# Nanobody variants against a PadR domain protein

The target is the transcription regulator PadR N-terminal domain-containing protein from Cytophagales.

Target sequence: MPQETISTQEEIVLLSVGSLEPEAYAYGIQKEIKLQANLNWSIGTIHTILYRLDKKGLVKSEMGGSSEKRGGRSKRLYSLTAKGFRSVETIQETRQAMWSKLVTNRPSF

Starting nanobody, numbered sequentially along the chain: QLQLVESGGGLVQAGGSMRLSCAASRNIINSLMGWHRQAPGKQRELVAKIFSVGTVYADSVKGRFTISRDNTKNTVYLQMNSLKVEDTAVYYCAAESAITGRTYWGQGTQVTVSS

The two are predicted to dock like this:
Amino acid sequence: MPQETISTQEEIVLLSVGSLEPEAYAYGIQKEIKLQANLNWSIGTIHTILYRLDKKGLVKSEMGGSSEKRGGRSKRLYSLTAKGFRSVETIQETRQAMWSKLVTNRPSF
Amino acid sequence: QLQLVESGGGLVQAGGSMRLSCAASRNIINSLMGWHRQAPGKQRELVAKIFSVGTVYADSVKGRFTISRDNTKNTVYLQMNSLKVEDTAVYYCAAESAITGRTYWGQGTQVTVSS
């Protein structure tokens, strides 16, 4: 099957979900994006992107158990599907190949 | 059709170690491989999963369990150390295809940890 086209915003969210599993919830994803990418996206933006990724089959979610950090309330936990992981892996491989060529074959112009 | 066969389960004393194996009938290079477990009266839960380059562990097993894969042997392993009575469950191997999204399950292997 052809790979789903994903935006840079979607890629950043996918990477954040994967790095936070098994505790990837919306506020945690927001914090991770601010920490790692210095981007101040609203929680509403995070939810919108997660909804789109779910529709594309790149993430899945379930209601998680209680957490002491959140006063024992349930939260929706996200995880990468196999397709979601493959999507960001493919992007990373493409970027690495192109970066390597840039570094090795500096333009003479 | 992808078939998964678990082995290595049995009885072990608390604090002991055990290694589970999952042999796949076809190559697993495009599959997200994982171990799940189901204790009596409980829902099946993720224990560990392994992407081509990364791993995810349930909090309850971090630092004690290690998942690995050998793509040349189409086999996934779960090394379980410092076992607790709470680890008693039927352990299932799972494969989720990155191509089709379909998930395949093994028949399961019983792990019993006695105090």

Every structure and binding outcome here comes from prediction, and none from measurement.

Round 1. The starting nanobody serves as the working design and receives G54M in CDR2, where the glycine has no steady contact with the target. With G54M, the predicted association seems to deteriorate sharply, and the replacement is dropped. The variant has no reliable pose. Methionine may demand room or restrict a flexible loop in this sequence, but the contacts do not settle the cause.

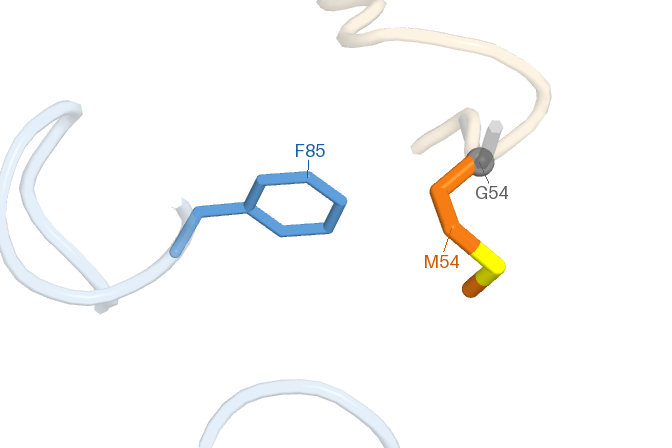
G54M overlaid on the working design's pose near target F85, with the old side chain gray, the new one orange and the target blue. In every panel, a dashed line is a polar contact in that particular model; the text goes by what most predictions agree on, which may be fewer bonds.

Round 2. L32F+V53M changes a CDR1 leucine that rests on target A82 and a CDR2 valine with no lasting contact. Predicted affinity after the pair stands far below that of the working design. The binder can no longer be placed with confidence. A phenylalanine ring may be too large so close to the target helix, though either replacement could be responsible.

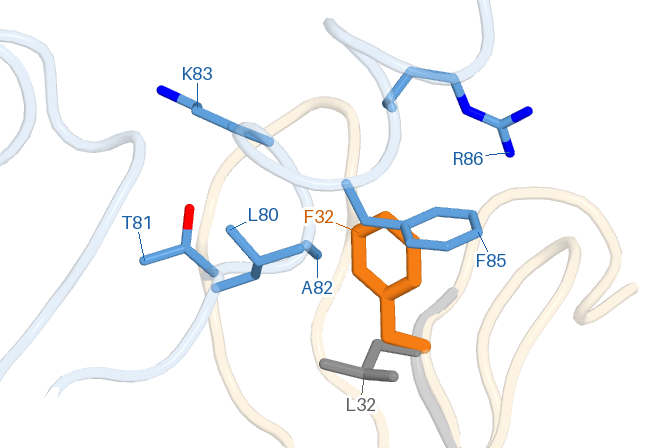
L32F overlaid on the earlier pose, beside target residues L80 through R86.

Round 3. T100R puts a long, positive side chain in CDR3, in place of a threonine that makes no consistent contact. Expected affinity for the target after T100R: greatly reduced. No dependable complex emerges. Added positive charge may suit a loop near target K83 and R86 poorly, but no lost contact explains the result.

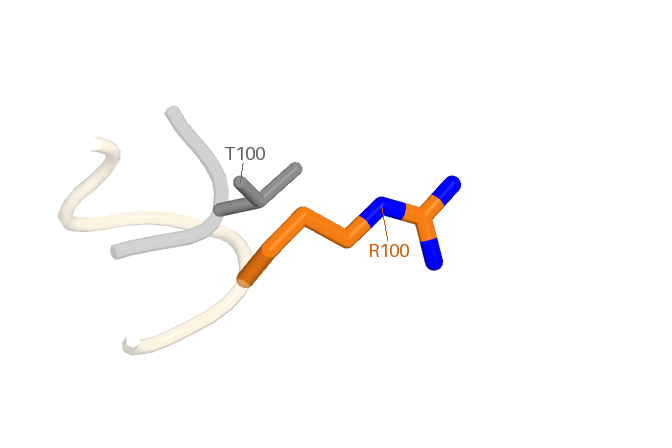
T100R on the earlier pose, with no target residue near enough to draw.

Round 4. G101K replaces the next CDR3 residue, which also lacks a steady partner on the target. With G101K, the modelled association appears much weaker. The pose is uncertain, so the reason is a guess: the loop may need glycine's flexibility, or lysine may bring unwelcome bulk and charge toward target K83.

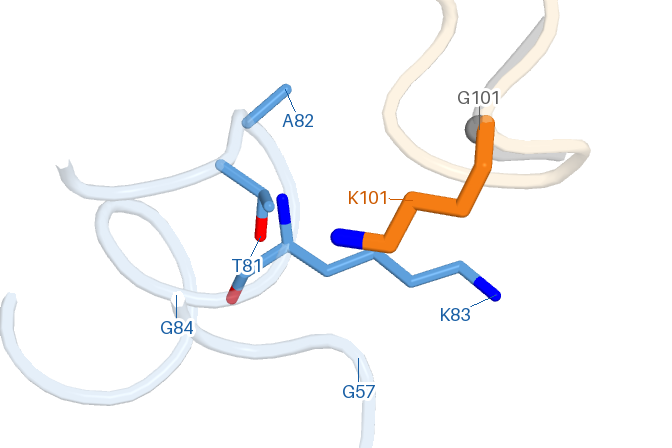
G101K on the earlier pose, near target G57 and T81 through G84.

Round 5. A98T alters a CDR3 alanine that lies against target A82 and R86. Computed affinity after A98T falls well below that of the working design. There is no trustworthy pose from which to read new contacts. Alanine's methyl group probably fits closely against the helix, leaving little space for a branched, polar threonine.

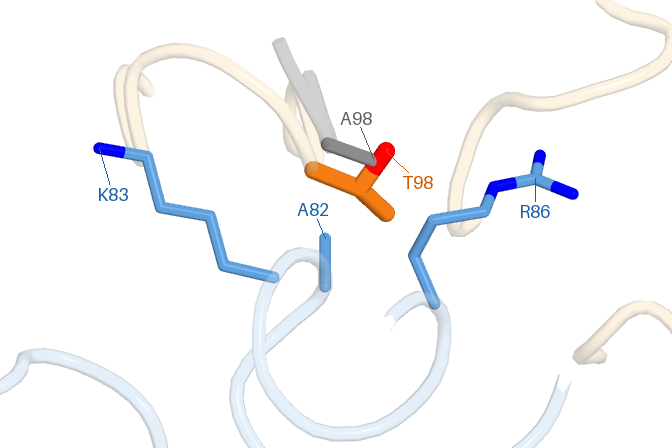
A98T on the earlier pose, with target A82, K83 and R86.

Round 6. I29D+S52Y replaces a CDR1 isoleucine that grazes target R86 and a CDR2 serine that hydrogen-bonds to target E89. Predicted affinity after the pair: sharply reduced. The variant finds no convincing placement. Tyrosine carries its hydroxyl much farther out than serine and may lose the bond to E89, while aspartate could unsettle CDR1. The two effects cannot be separated.

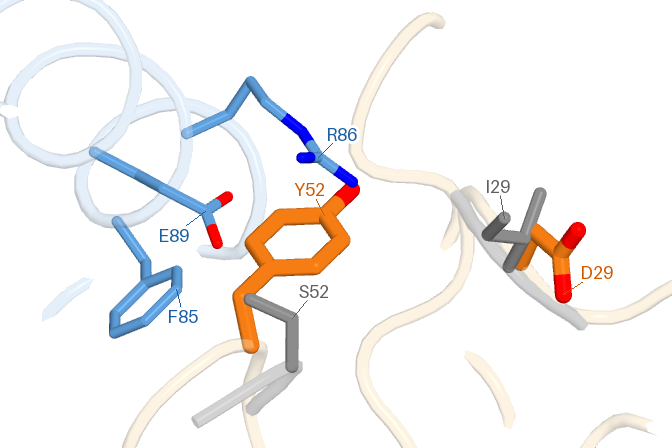
I29D+S52Y on the earlier pose, with target F85, R86 and E89.

Round 7. E96I changes a CDR3 glutamate that forms a salt bridge with target K60, hydrogen-bonds to the backbone of target A82 and also leans on that residue. With E96I, the predicted association seems to deteriorate severely. The new arrangement is unresolved. Isoleucine's side chain can make neither polar interaction, so their loss is the likely cause.

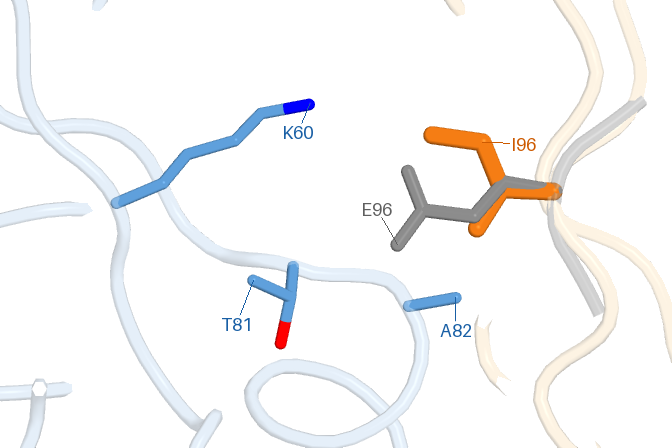
E96I on the earlier pose, with target K60, T81 and A82.

Round 8. L32K+F51Q puts polar side chains at two hydrophobic binder positions: L32 in CDR1, against target A82, and F51 in CDR2, against target F85. Modelled affinity after the pair stands far beneath that of the working design. No pose is well supported. Losing nonpolar packing on the helix is a plausible reason, although neither replacement is tested alone.

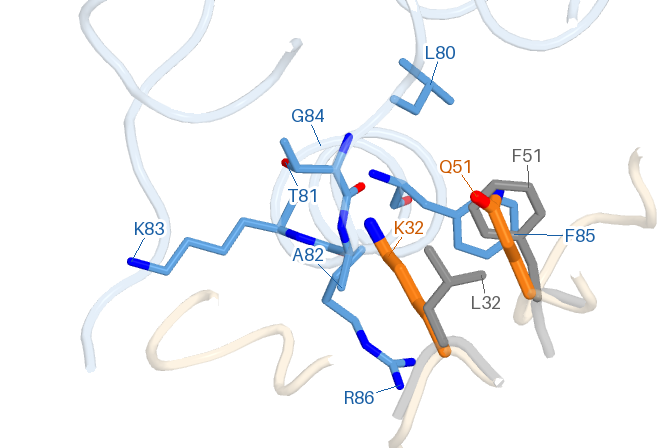
L32K+F51Q on the earlier pose, beside target residues L80 through R86.

Round 9. V56E replaces a CDR2 valine that sits against E21 and P22 in a target loop. Computed affinity for the target after V56E: much reduced. The binder's position becomes uncertain. The new carboxylate would probably lie near that of target E21, exchanging a compact packing contact for repulsion between like charges.

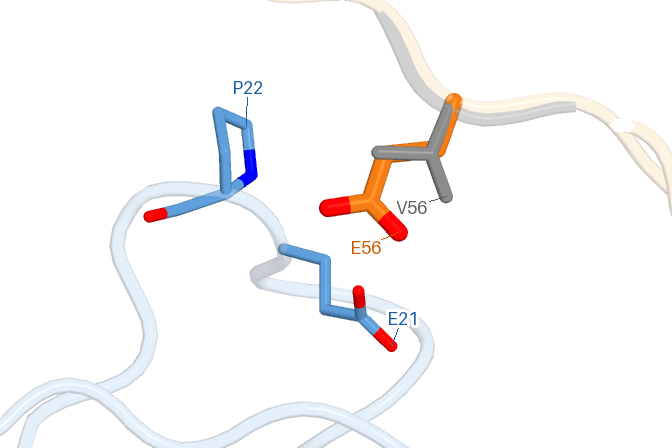
V56E on the earlier pose, with target E21 and P22.

Round 10. S97N enlarges a CDR3 serine that only brushes target A82. With S97N, the association is predicted to weaken greatly. No reliable structure results, and so faint an original contact explains little. Since the serine lies between binder E96 and A98, asparagine might disturb how those neighbors meet the target.

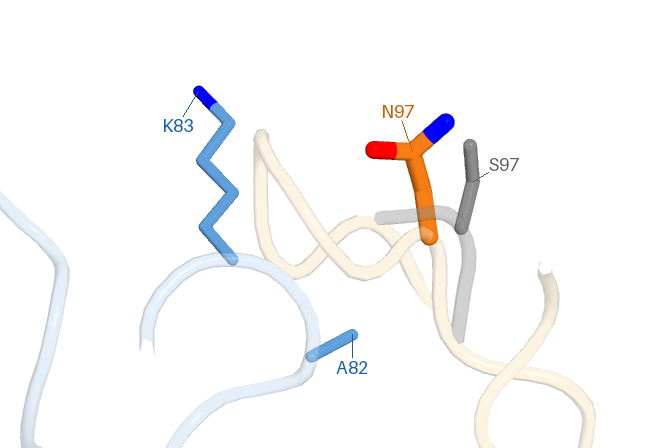
S97N on the earlier pose, with target A82 and K83.

Round 11. F51I+S52Y changes adjacent CDR2 residues, the phenylalanine that meets target F85 and the serine that bonds to target E89. Expected affinity after the pair stands far below that of the working design, which is still the starting sequence. New contacts cannot be assigned. Lost aromatic packing or an oversized tyrosine could each contribute. Both variants containing S52Y fare badly, but each carries a second replacement.

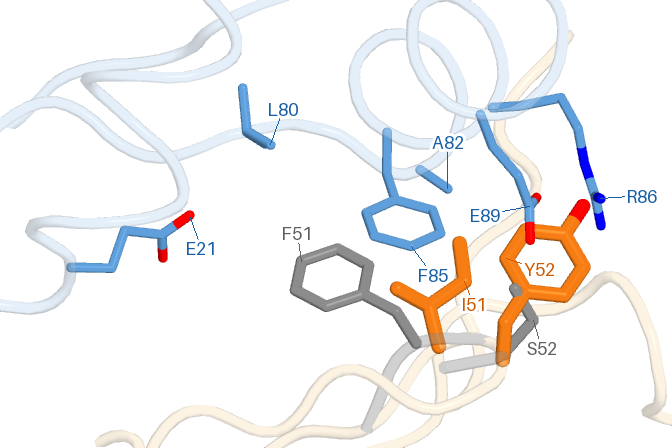
F51I+S52Y on the earlier pose, with target residues including F85, R86 and E89.

Round 12. N30E replaces a CDR1 asparagine that hydrogen-bonds to target R86. Predicted affinity for the target after N30E: improved. E30 forms a salt bridge with R86, and binder L32 gains packing against target F85. The longer, negative side chain likely complements arginine better than a neutral amide does. N30E enters the working design.

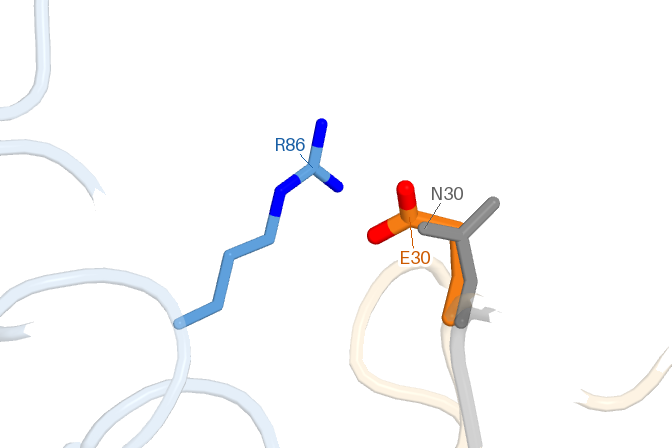
N30E beside target R86.

Round 13. G54M is made on the design carrying E30, in which the CDR2 glycine still has no stable target contact. With G54M, the modelled association seems to deteriorate steeply, and the working design keeps glycine. As in round 1, the pose is unreliable and the contacts offer no explanation. The salt bridge at binder position 30 is apparently not enough to accommodate methionine here.

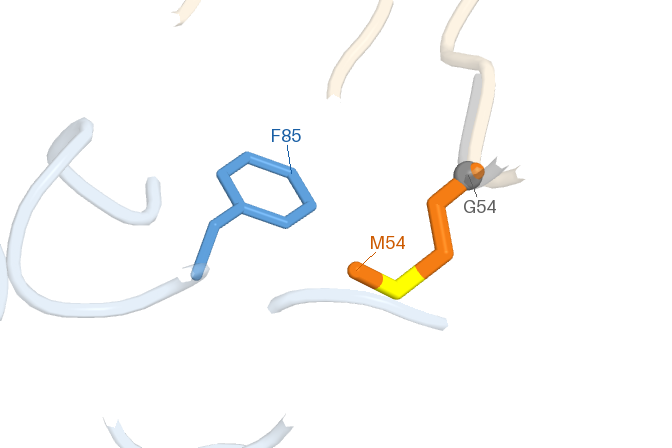
G54M overlaid on the pose of the E30 design, near target F85.

Round 14. E30Q swaps the CDR1 glutamate paired with target R86 for an amide of similar size. Computed affinity after E30Q stands below that of the working design, so E30 stays. Q30 makes only glancing contact with R86. Both asparagine and glutamine trail glutamate, which suggests that charge matters more here than length alone.

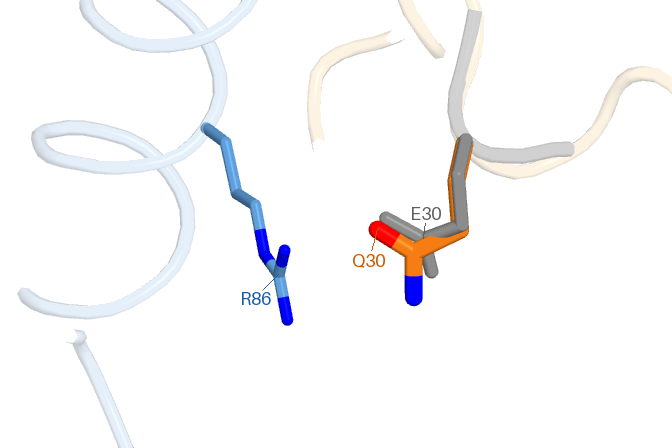
E30Q beside target R86.

Round 15. S31Y+I99D changes a CDR1 serine with no steady contact and a CDR3 isoleucine that lightly touches target K83. Expected affinity after the pair: improved. D99 forms a salt bridge with target R86, and binder A98 gains a backbone hydrogen bond to the same arginine, while Y31 finds no regular partner. The contacts point toward D99, but its share is not isolated. Both replacements join N30E in the working design.

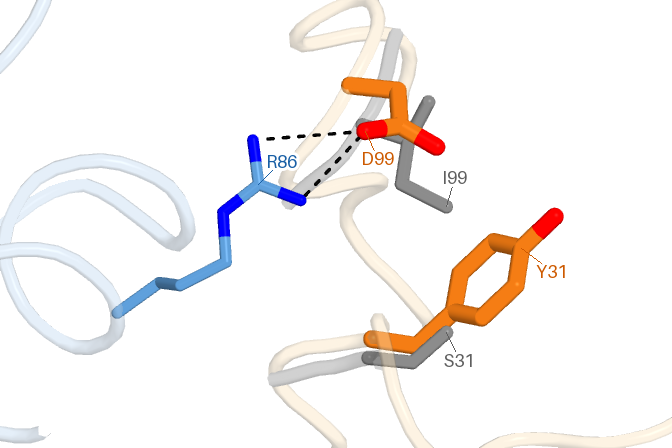
S31Y+I99D, shown with target R86.

Round 16. G54M is made on the design carrying E30, Y31 and D99, where the CDR2 glycine just grazes target F85. With G54M, the predicted association seems to improve, and the replacement is kept. M54 lies against target F85 and E89, and binder K49 gains packing on F85. The same replacement was strongly disfavored in rounds 1 and 13. S31Y+I99D may have steadied or shifted the binder enough for methionine to settle onto the helix.

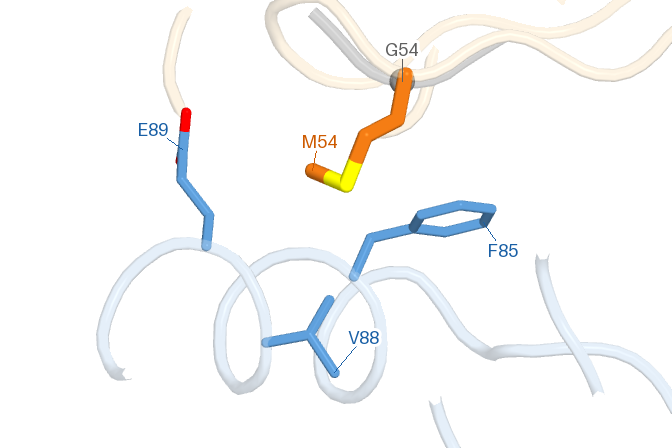
G54M with target F85, V88 and E89.

The best design overall carries N30E+S31Y+G54M+I99D. Its predicted binding is far better than that of the start, and its interface is modelled with confidence.

Final sequence: QLQLVESGGGLVQAGGSMRLSCAASRNIIEYLMGWHRQAPGKQRELVAKIFSVMTVYADSVKGRFTISRDNTKNTVYLQMNSLKVEDTAVYYCAAESADTGRTYWGQGTQVTVSS

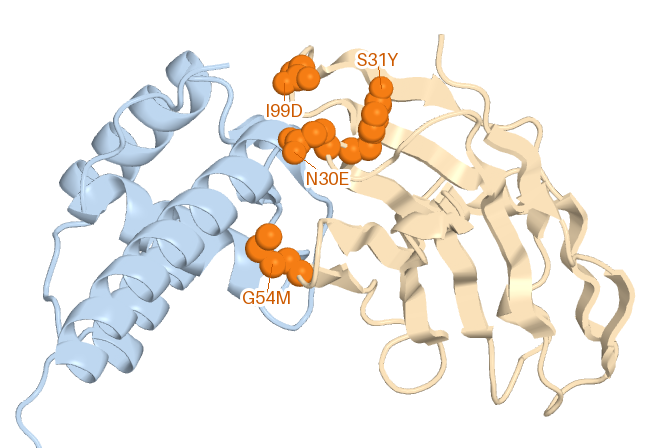
The whole final complex, with the target pale blue, the binder pale orange and the side chains that differ from the start as orange spheres.

The predictions favor a binder that covers the target helix from A82 to E89 and matches the charges around it. Acidic side chains suit binder positions 30 and 99, which both pair with target R86, and position 96, which reaches target K60 and the backbone of A82. Binder K49 pairs with target E21, and the small hydroxyl side chain of S52 bonds to target E89. Framework D59 forms a salt bridge with target K69 but also lies near the like charge of target E23, and no replacement tests it.

For packing, the favored binder has leucine at 32, phenylalanine at 51 and a small alanine at 98, together covering target A82, F85 and R86, with valine at 56 against target E21. Methionine at 54 adds to this patch, but is favored only once S31Y+I99D is present.

The predictions argue against removing the negative charge at binder position 30 or 96, placing an acid at 56, enlarging 97 or 98, and adding long positive side chains at 100 or 101. Changes at 32, 51 and 52 also look unfavorable, though that evidence comes only from paired replacements.